Antibody recognition of a bacterial DUF3892 domain-containing protein

The site considered here, on a bacterial DUF3892 domain-containing protein, posed a problem of mixed chemistry. A helix, with neighboring strands and loops, placed aromatic and aliphatic side chains among acids, lysines and asparagines. A binder at such a surface must cover the nonpolar groups while compensating the polar ones for the water they lose.

Target sequence: MAKATKIKLKDGCTSPKSTLEISEIYLEGVNKEGFYTKAAVHDFVKDENVVTVNIGPSYPKLIAVVSPKGEKYVRSEPNDTKDDNLLKLPRV

Starting antibody Fv: VH: QITLKESGPTLVKPTQTLTLTCTFSGFPPTNRRMHASWIRQPPGKALEWLASITSDDDKYNNPSLKSRLTVTKDTSKNQVVLTMTNMDPVDTATYYCARVRYLDPIVLTLDVWGQGTLVTVSS VL: DIQMTQSPSSLSTSVGDRVTITCRASQGIGEKLAWYQQKPGKAPKLLIYAADNLHSGVASRFSGSGSGTDFTFTISSLQPEDVATYFCQQSYDLPWTFGQGTKLEIK

In silico complex, binder last:
């Protein structure tokens, strides 16, 4: 089971309000563990692959999303928290 | 479970245009993405990749066949269509469509294949 | 174009034997290699993706290994239903290319 465990933000971002501000996501439970661009993670999730966010107790799944400007990205499934759990992951 | 089936003529004369249709079935209700490739296999020979069309409608053709190939898709009919012009007896082969998928984050794979259709090109 | 060279071109062996097939790429392709089984008159079936990952529903006697240019496909204990032609395929660069195949038979 693939899981997201760390994020990198776009250059200059210190207080992200949206997962659009993520540049890369660290994946565990894949063939080569490491950082992948958000576009690569988007395409992987879009092809019916499940990736969970390593934030308990919900461990929500990633959802592939495209912004109005056509930018591929991901966000967490909605849960009982107000902020996206993907943004709660440790930053590098 | 996704399945693919090729349809089209089995006999074509030299110089004619071949049109083959790949029909997708068994989509999950929430995802109807079609990313497909066409591959052919001449009798007793290796498989040859011909063309791909992505879910975002990007198209790629084998450069060895250049402008002979057109690949299109009709999402309302769940179909991907290959057109190949100026057919020649050397194009006699079994033609397959296959689904392209990321089974790994950066590795595309042909994970579901149709049964194939034999196309014979002769006078 | 990336050339994929398989060896041997054919192989005849006994039920229960270990089978090894190799595939060599003309340039480095990382792990972007798949193995397919093709029985006579049938479409190829995906067995191994990303060099060493067993596809869902494929018997555990099949395995793959390698990276870069040299890849190995193994059947740990040959069964009668494994009679087929086996192909490798690279997905590193277009055009995607296939090996010429290895025809496997039982003595």
């Amino acid at each position: 089971m693939a899981k997201a465990t760390k994020i990198k933000l776009k250059d200059g971002c210190t207080s992200p309000k949206s997962t659009l501000e993520i540049s890369e996501i660290y994946l565990e439970g894949v063939n080569k563990e490491g950082f992948y661009t958000k576009a690569a993670v988007h395409d992987f999730v879009k092809d019916e692959n499940v990736v969970t966010v390593n934030i308990g107790p919900s461990y929500p799944k990633l959802i592939a999303v495209v912004s109005p400007k056509g930018e591929k990205y991901v966000r967490s499934e909605p849960n009982d928290t107000k902020d996206d759990n993907l943004l709660k992951l440790p930053r590098v | 479970q996704i399945t693919l089936k090729e349809s089209g003529p089995t006999l074509v004369k030299p110089t004619q245009t071949l049109t083959l249709t790949c029909t997708f079935s068994g989509f999950p209700p929430t995802n109807r993405r079609m990313h497909a490739s066409w591959i052919r296999q001449p009798p007793g020979k290796a498989l040859e990749w011909l063309a791909s069309i992505t879910s975002d409608d990007d198209k790629y053709n084998n450069p060895s066949l250049k402008s002979r190939l057109t690949v299109t898709k009709d999402t309302s009919k769940n179909q991907v269509v290959l057109t190949m012009t100026n057919m020649d007896p050397v194009d006699t082969a079994t033609y397959y469509c296959a689904r392209v998928r990321y089974l790994d984050p950066i590795v595309l794979t042909l994970d579901v294949w149709g049964q194939g259709t034999l196309v014979t090109v002769s006078s | 174009d990336i050339q994929m060279t398989q060896s041997p071109s054919s192989l005849s062996t006994s039920v229960g034997d270990r089978v090894t097939i190799t595939c060599r790429a003309s340039q480095g392709i990382g792990e972007k290699l798949a193995w397919y089984q093709q029985k006579p008159g049938k479409a190829p079936k995906l067995l191994i993706y990303a060099a060493d990952n067993l596809h869902s529903g494929v018997a555990s006697r099949f395995s793959g290994s390698g990276s870069g240019t040299d890849f190995t496909f193994t059947i740990s204990s040959l069964q009668p239903e494994d009679v087929a032609t086996y192909f490798c395929q690279q997905s590193y660069d277009l055009p995607w290319t296939f090996g010429q195949g290895t025809k496997l038979e039982i003595k």

The structures and binding effects described here are plausible, but all were computed and none was measured. Numbering runs sequentially along each chain, without an antibody scheme. Antibody residues are marked heavy or light, and all others belong to the target.

Step 1. Heavy D56Y and heavy D104W together were predicted to impair binding severely. Heavy Asp56 had formed a salt bridge with Lys72, while heavy Asp104, in CDR-H3, had only grazed target Asn31 and Phe44. The variant could not be placed reliably on the target. The lost ion pair, the added bulk or both may have been responsible, and the starting design was kept.

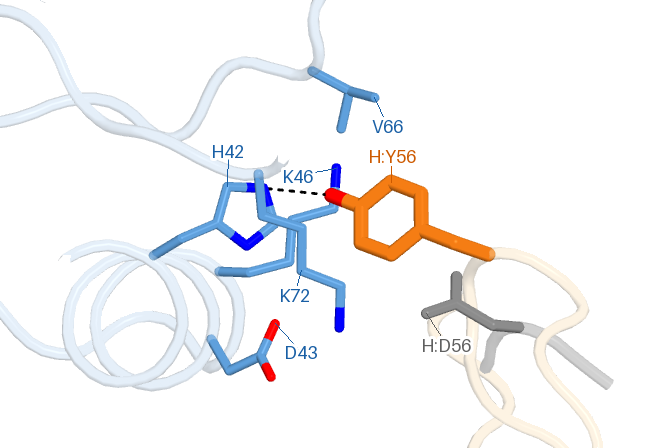
Heavy D56Y is shown with target His42, Asp43, Lys46, Val66 and Lys72, with the old side chain gray, the new one orange and the target residues blue. Each close-up shows one of several predicted models, with close polar atoms joined by dashes; the text counts only contacts that most of the models share.

Step 2. The pairing of heavy R33W with heavy P105R was strongly disfavored by the calculation. Heavy Arg33, in CDR-H1, had rested against Lys46, and heavy Pro105, in CDR-H3, against Val30, Tyr36 and Phe44. No dependable complex emerged. A flexible, charged arginine seemed a poor match for that nonpolar patch, although its effect could not be separated from that of the tryptophan.

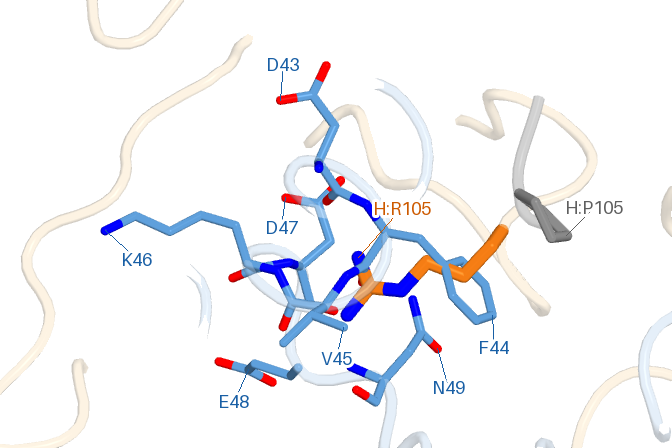
Heavy P105R is shown with target Asp43 through Asn49, with the variant laid onto the earlier design's pose.

Step 3. Heavy I106W, made alone, was predicted to impair binding greatly. The isoleucine had lain against Tyr36, and with tryptophan the binding geometry became uncertain. There was probably too little room for an indole at this point in CDR-H3.

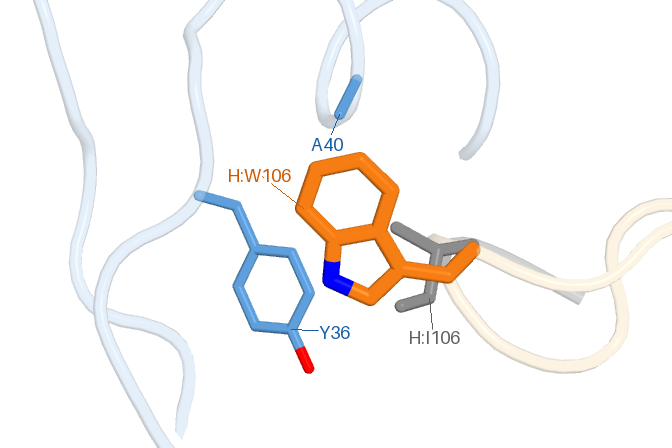
Heavy I106W is shown with target Tyr36 and Ala40.

Step 4. Heavy Y102A was disfavored by the calculation. This CDR-H3 tyrosine had lain along the helix at Asp43, Phe44 and Asp47, with backbone hydrogen bonds to Asp47 and Asn49. Alanine retained the backbone groups but gave no well-defined complex, suggesting that the ring helped to seat the loop.

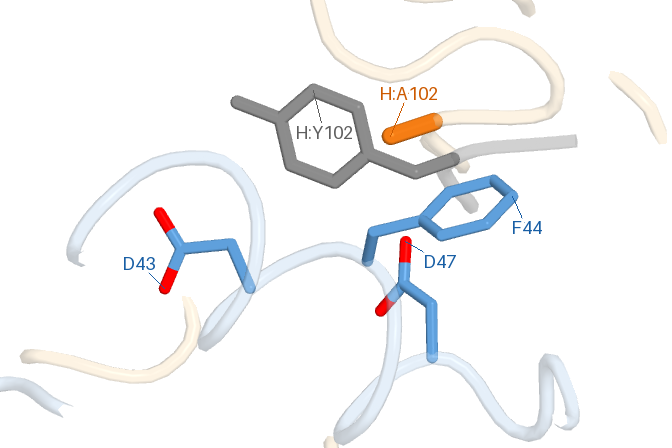
Heavy Y102A is shown with target Asp43, Phe44 and Asp47.

Step 5. At the same position, heavy Y102W was predicted to impair binding. No reliable arrangement replaced the tyrosine's contacts with the helix. Since both a smaller residue and a larger aromatic one fared worse, the fit appeared to depend on tyrosine's particular shape or its hydroxyl.

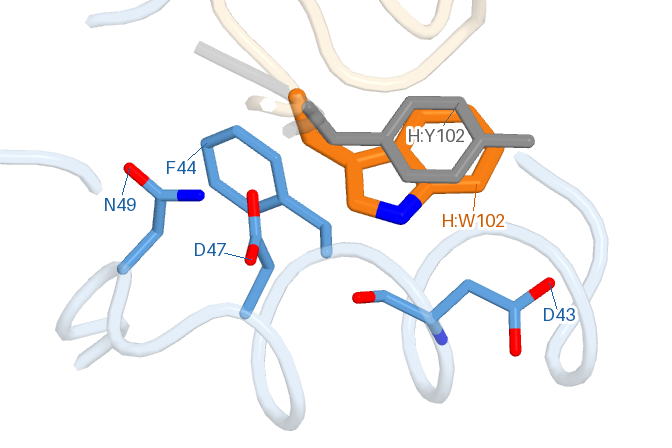
Heavy Y102W is shown with target Asp43, Phe44, Asp47 and Asn49.

Step 6. Heavy D104S was predicted to improve binding greatly and gave the best design so far. Where the aspartate had merely brushed target Asn31 and Phe44, serine formed a hydrogen bond with that asparagine. Heavy Asn31 also gained packing against Glu48. A carboxylate is costly to strip of water when it has no partner, so removing the charge may have mattered as much as adding the bond.

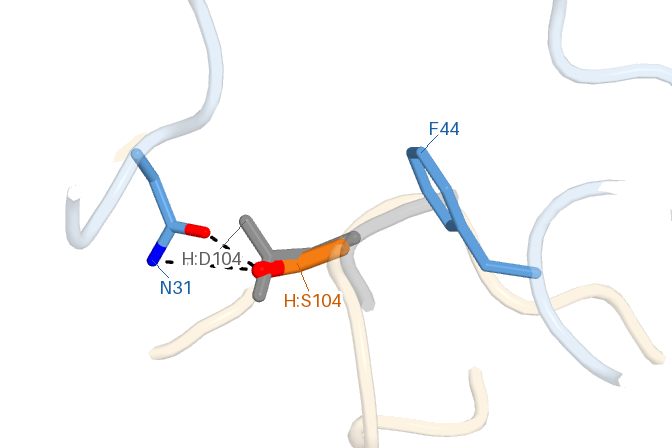
Heavy D104S is shown with target Asn31 and Phe44.

Step 7. Heavy S55R, in CDR-H2, left predicted binding essentially unchanged and was not kept. The serine had scarcely reached Lys46, whereas arginine lay against it and formed a salt bridge with Asp47. However, heavy Arg33 lost the packing and salt bridge that it had by then with Asp47. One arginine apparently just replaced the other.

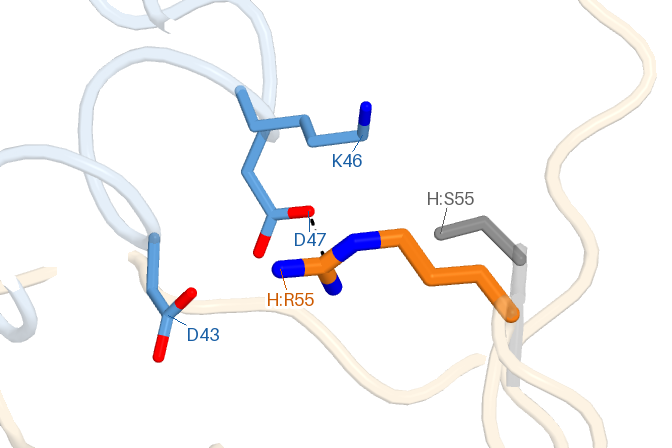
Heavy S55R is shown with target Asp43, Lys46 and Asp47.

Step 8. Heavy N31R combined with heavy V100I was strongly disfavored by the calculation. Heavy Asn31, in CDR-H1, had packed against Glu48 and hydrogen-bonded to it, while heavy Val100 had made no consistent target contact. An arginine near a glutamate might seem attractive, but the variant had no trustworthy placement, and the contacts did not explain so large a loss.

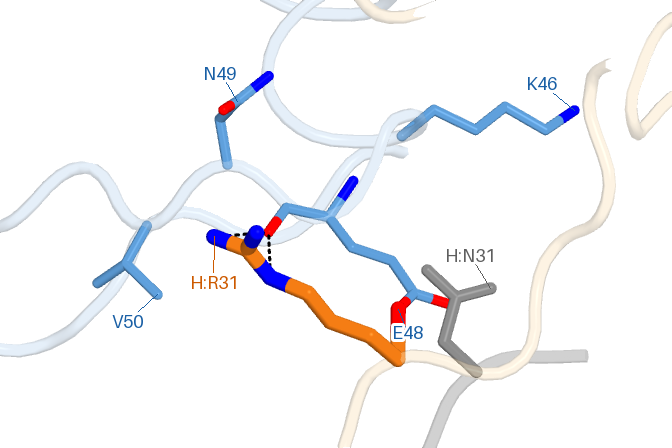
Heavy N31R is shown with target Lys46, Glu48, Asn49 and Val50.

Step 9. Heavy N31R, now accompanied by heavy S104L, was predicted to impair binding. The arginine hardly met Glu48, giving up the asparagine's hydrogen bond and packing. The leucine exchanged serine's bond to target Asn31 for contact with Lys32. Light Asp52 gained a salt bridge to that lysine, and heavy Pro105 lost contact with Val30. The arginine, common to this variant and the previous one, was the likelier cause, though it was not tested alone.

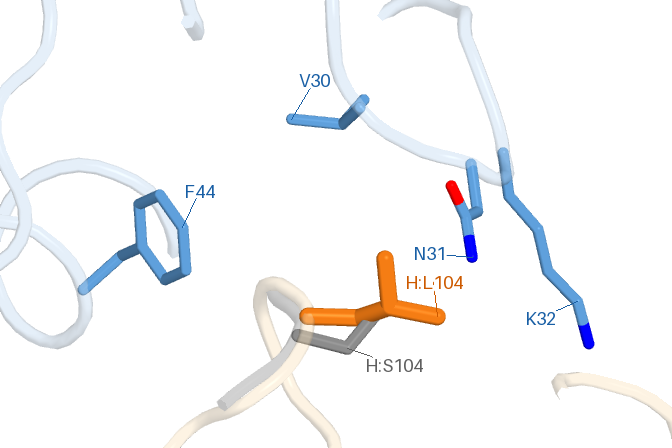
Heavy S104L is shown with target Val30, Asn31, Lys32 and Phe44.

Step 10. With heavy R33K and heavy I106F, the design was heavily disfavored by the calculation. Heavy Arg33 had packed against Asp47 and paired with its charge, and heavy Ile106 had met Tyr36. The new contacts could not be assigned with confidence. Lysine lacks arginine's broad, flat hydrogen-bonding group, and phenylalanine may have crowded the site as proposed for tryptophan in step 3.

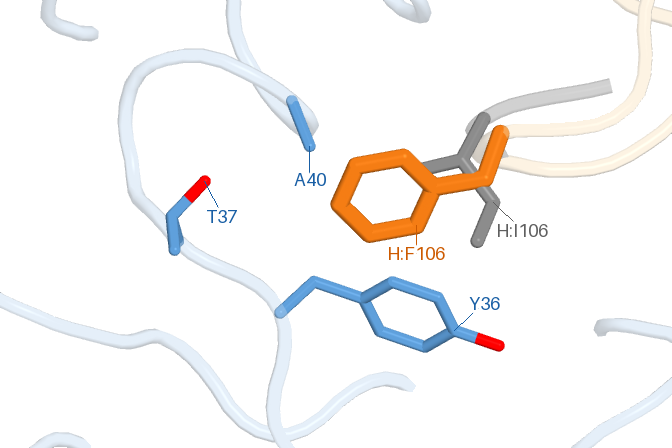
Heavy I106F is shown with target Tyr36, Thr37 and Ala40.

Step 11. Heavy S104L with light N53S, in CDR-L2, was about neutral in the calculation and was not adopted. Leucine gave up serine's hydrogen bond but spread over target Val30, Asn31 and Lys32, while the shortened light-chain residue nearly lost touch with target Asn31. Light Ala50 gained a backbone hydrogen bond to Lys32, and light Asp52 a salt bridge to it. Heavy Arg101 traded packing for a salt bridge at Asp47, and heavy Pro105 left Val30. The gains and losses seemed to cancel.

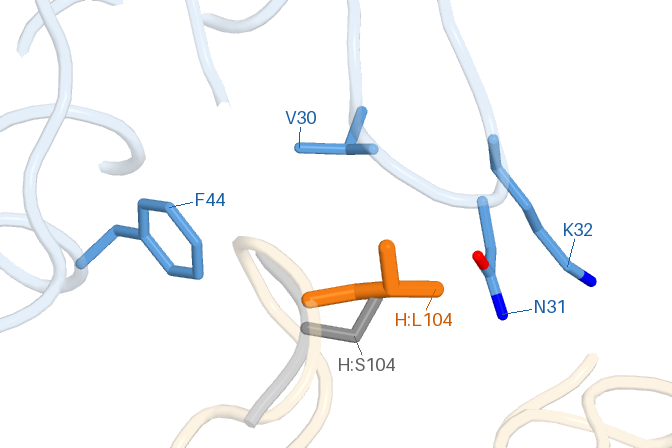
Heavy S104L is shown with target Val30, Asn31, Lys32 and Phe44.

Step 12. Heavy P28L and heavy P105E were jointly predicted to impair binding severely. Heavy Pro28 had only skimmed Glu48, whereas heavy Pro105 had covered Val30, Tyr36 and Phe44. No convincing bound structure was obtained. As in step 2, a charge had been directed at the nonpolar patch, although losing either proline could also have loosened its loop.

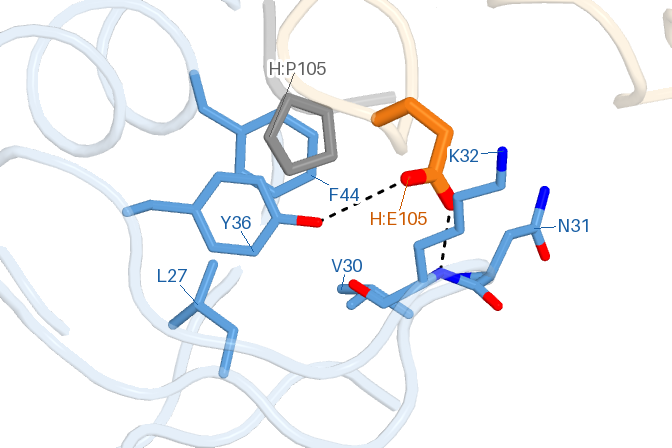
Heavy P105E is shown with target Leu27, Val30, Asn31, Lys32, Tyr36 and Phe44.

Step 13. Heavy V100I and light N53S made no appreciable difference to predicted binding and were set aside. The isoleucine just reached Asp47, and the serine kept the packing against target Asn31 while adding a hydrogen bond. Heavy Arg101 gained a salt bridge with Asp47, heavy Arg33 met Glu48, and light Glu31 met Lys32, all without evident benefit. The tolerance of heavy V100I here cast further suspicion on heavy N31R in step 8.

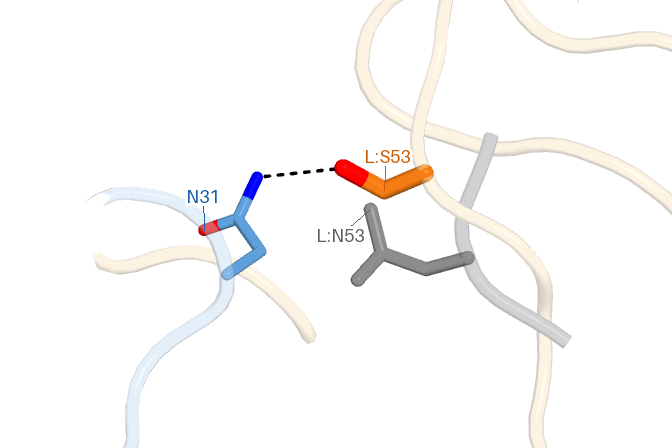
Light N53S is shown with target Asn31.

Step 14. Heavy S104L together with heavy I106G was favored by the calculation, and both edits entered the best design so far. Leucine replaced the hydrogen bond to target Asn31 with packing against Val30 and Lys32. Glycine gave up Tyr36 and only grazed Ala40. Heavy Arg33 lost its salt bridge with Asp47 and lay against Lys46, bonding to its backbone despite the like charges, while heavy Pro105 lost Val30. These contacts did not readily explain the gain. Glycine may have let CDR-H3 settle around the leucine, but neither edit was isolated.

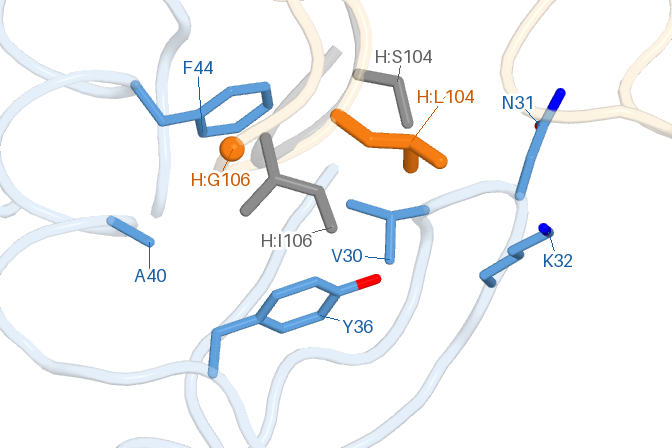
Heavy S104L and heavy I106G are shown with target Val30, Asn31, Lys32, Tyr36, Ala40 and Phe44.

Step 15. Adding heavy N31Y and light N53S was predicted to improve binding, and both were kept. The tyrosine preserved packing against Glu48 and exchanged a backbone hydrogen bond with that residue for a hydrogen bond to Asp47. The serine stayed against target Asn31 but released Lys32. Heavy Pro105 gained contact with Leu27 and light Tyr49 with target Asn31, while heavy Arg101 lost its bond to the Asp47 backbone. Tyrosine's rigid ring and hydroxyl may have suited the adjacent acids, though the credit belonged to the pair of edits.

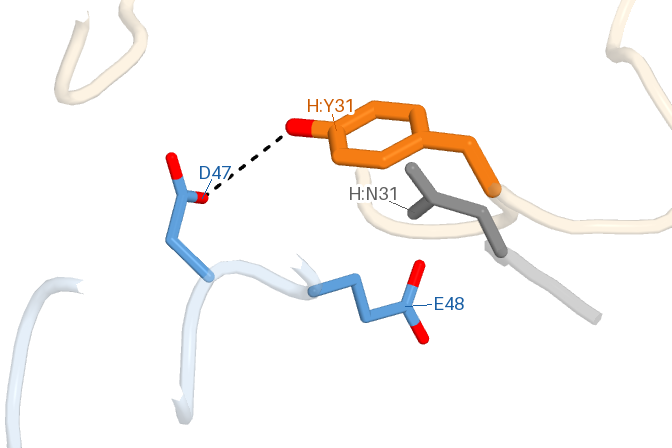
Heavy N31Y is shown with target Asp47 and Glu48.

The design from step 15 was the best overall. It differed from the start by heavy N31Y, heavy D104L, heavy I106G and light N53S, and was predicted to bind far better, through a confidently modelled interface.

Final sequence: VH: QITLKESGPTLVKPTQTLTLTCTFSGFPPTYRRMHASWIRQPPGKALEWLASITSDDDKYNNPSLKSRLTVTKDTSKNQVVLTMTNMDPVDTATYYCARVRYLLPGVLTLDVWGQGTLVTVSS VL: DIQMTQSPSSLSTSVGDRVTITCRASQGIGEKLAWYQQKPGKAPKLLIYAADSLHSGVASRFSGSGSGTDFTFTISSLQPEDVATYFCQQSYDLPWTFGQGTKLEIK

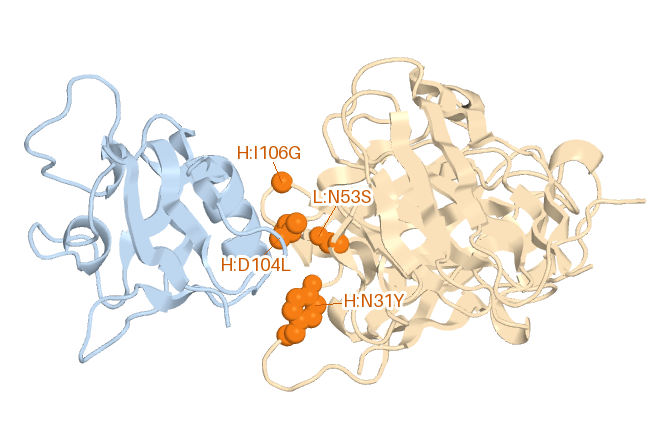
The whole final complex is shown with the target pale blue, the binder pale orange and the side chains that differ from the start as orange spheres.

At the center of this site, the predictions favored a closely fitted CDR-H3: heavy Tyr102 along the helix, heavy Pro105 against Leu27, Tyr36, Ala40 and Phe44, and an uncharged residue at heavy 104, either serine or, better, leucine accompanied by heavy Gly106. Around this core, the preferred design supplied polar partners. Heavy Tyr31, heavy Arg33 and heavy Arg101 engaged the stretch from Lys46 to Asn49, with both arginines paired to Asp47. Heavy Asp56 answered Lys46, light Glu31 and light Asp52 answered Lys32, and light Tyr49 and light Ser53 lay against target Asn31.

The calculation disfavored aspartate at heavy 104, alanine or tryptophan at heavy 102, and a bulky aromatic ring at heavy 106. On the weaker evidence of paired edits, it also argued against a charge at heavy 105, arginine at heavy 31 and replacement of heavy Arg33.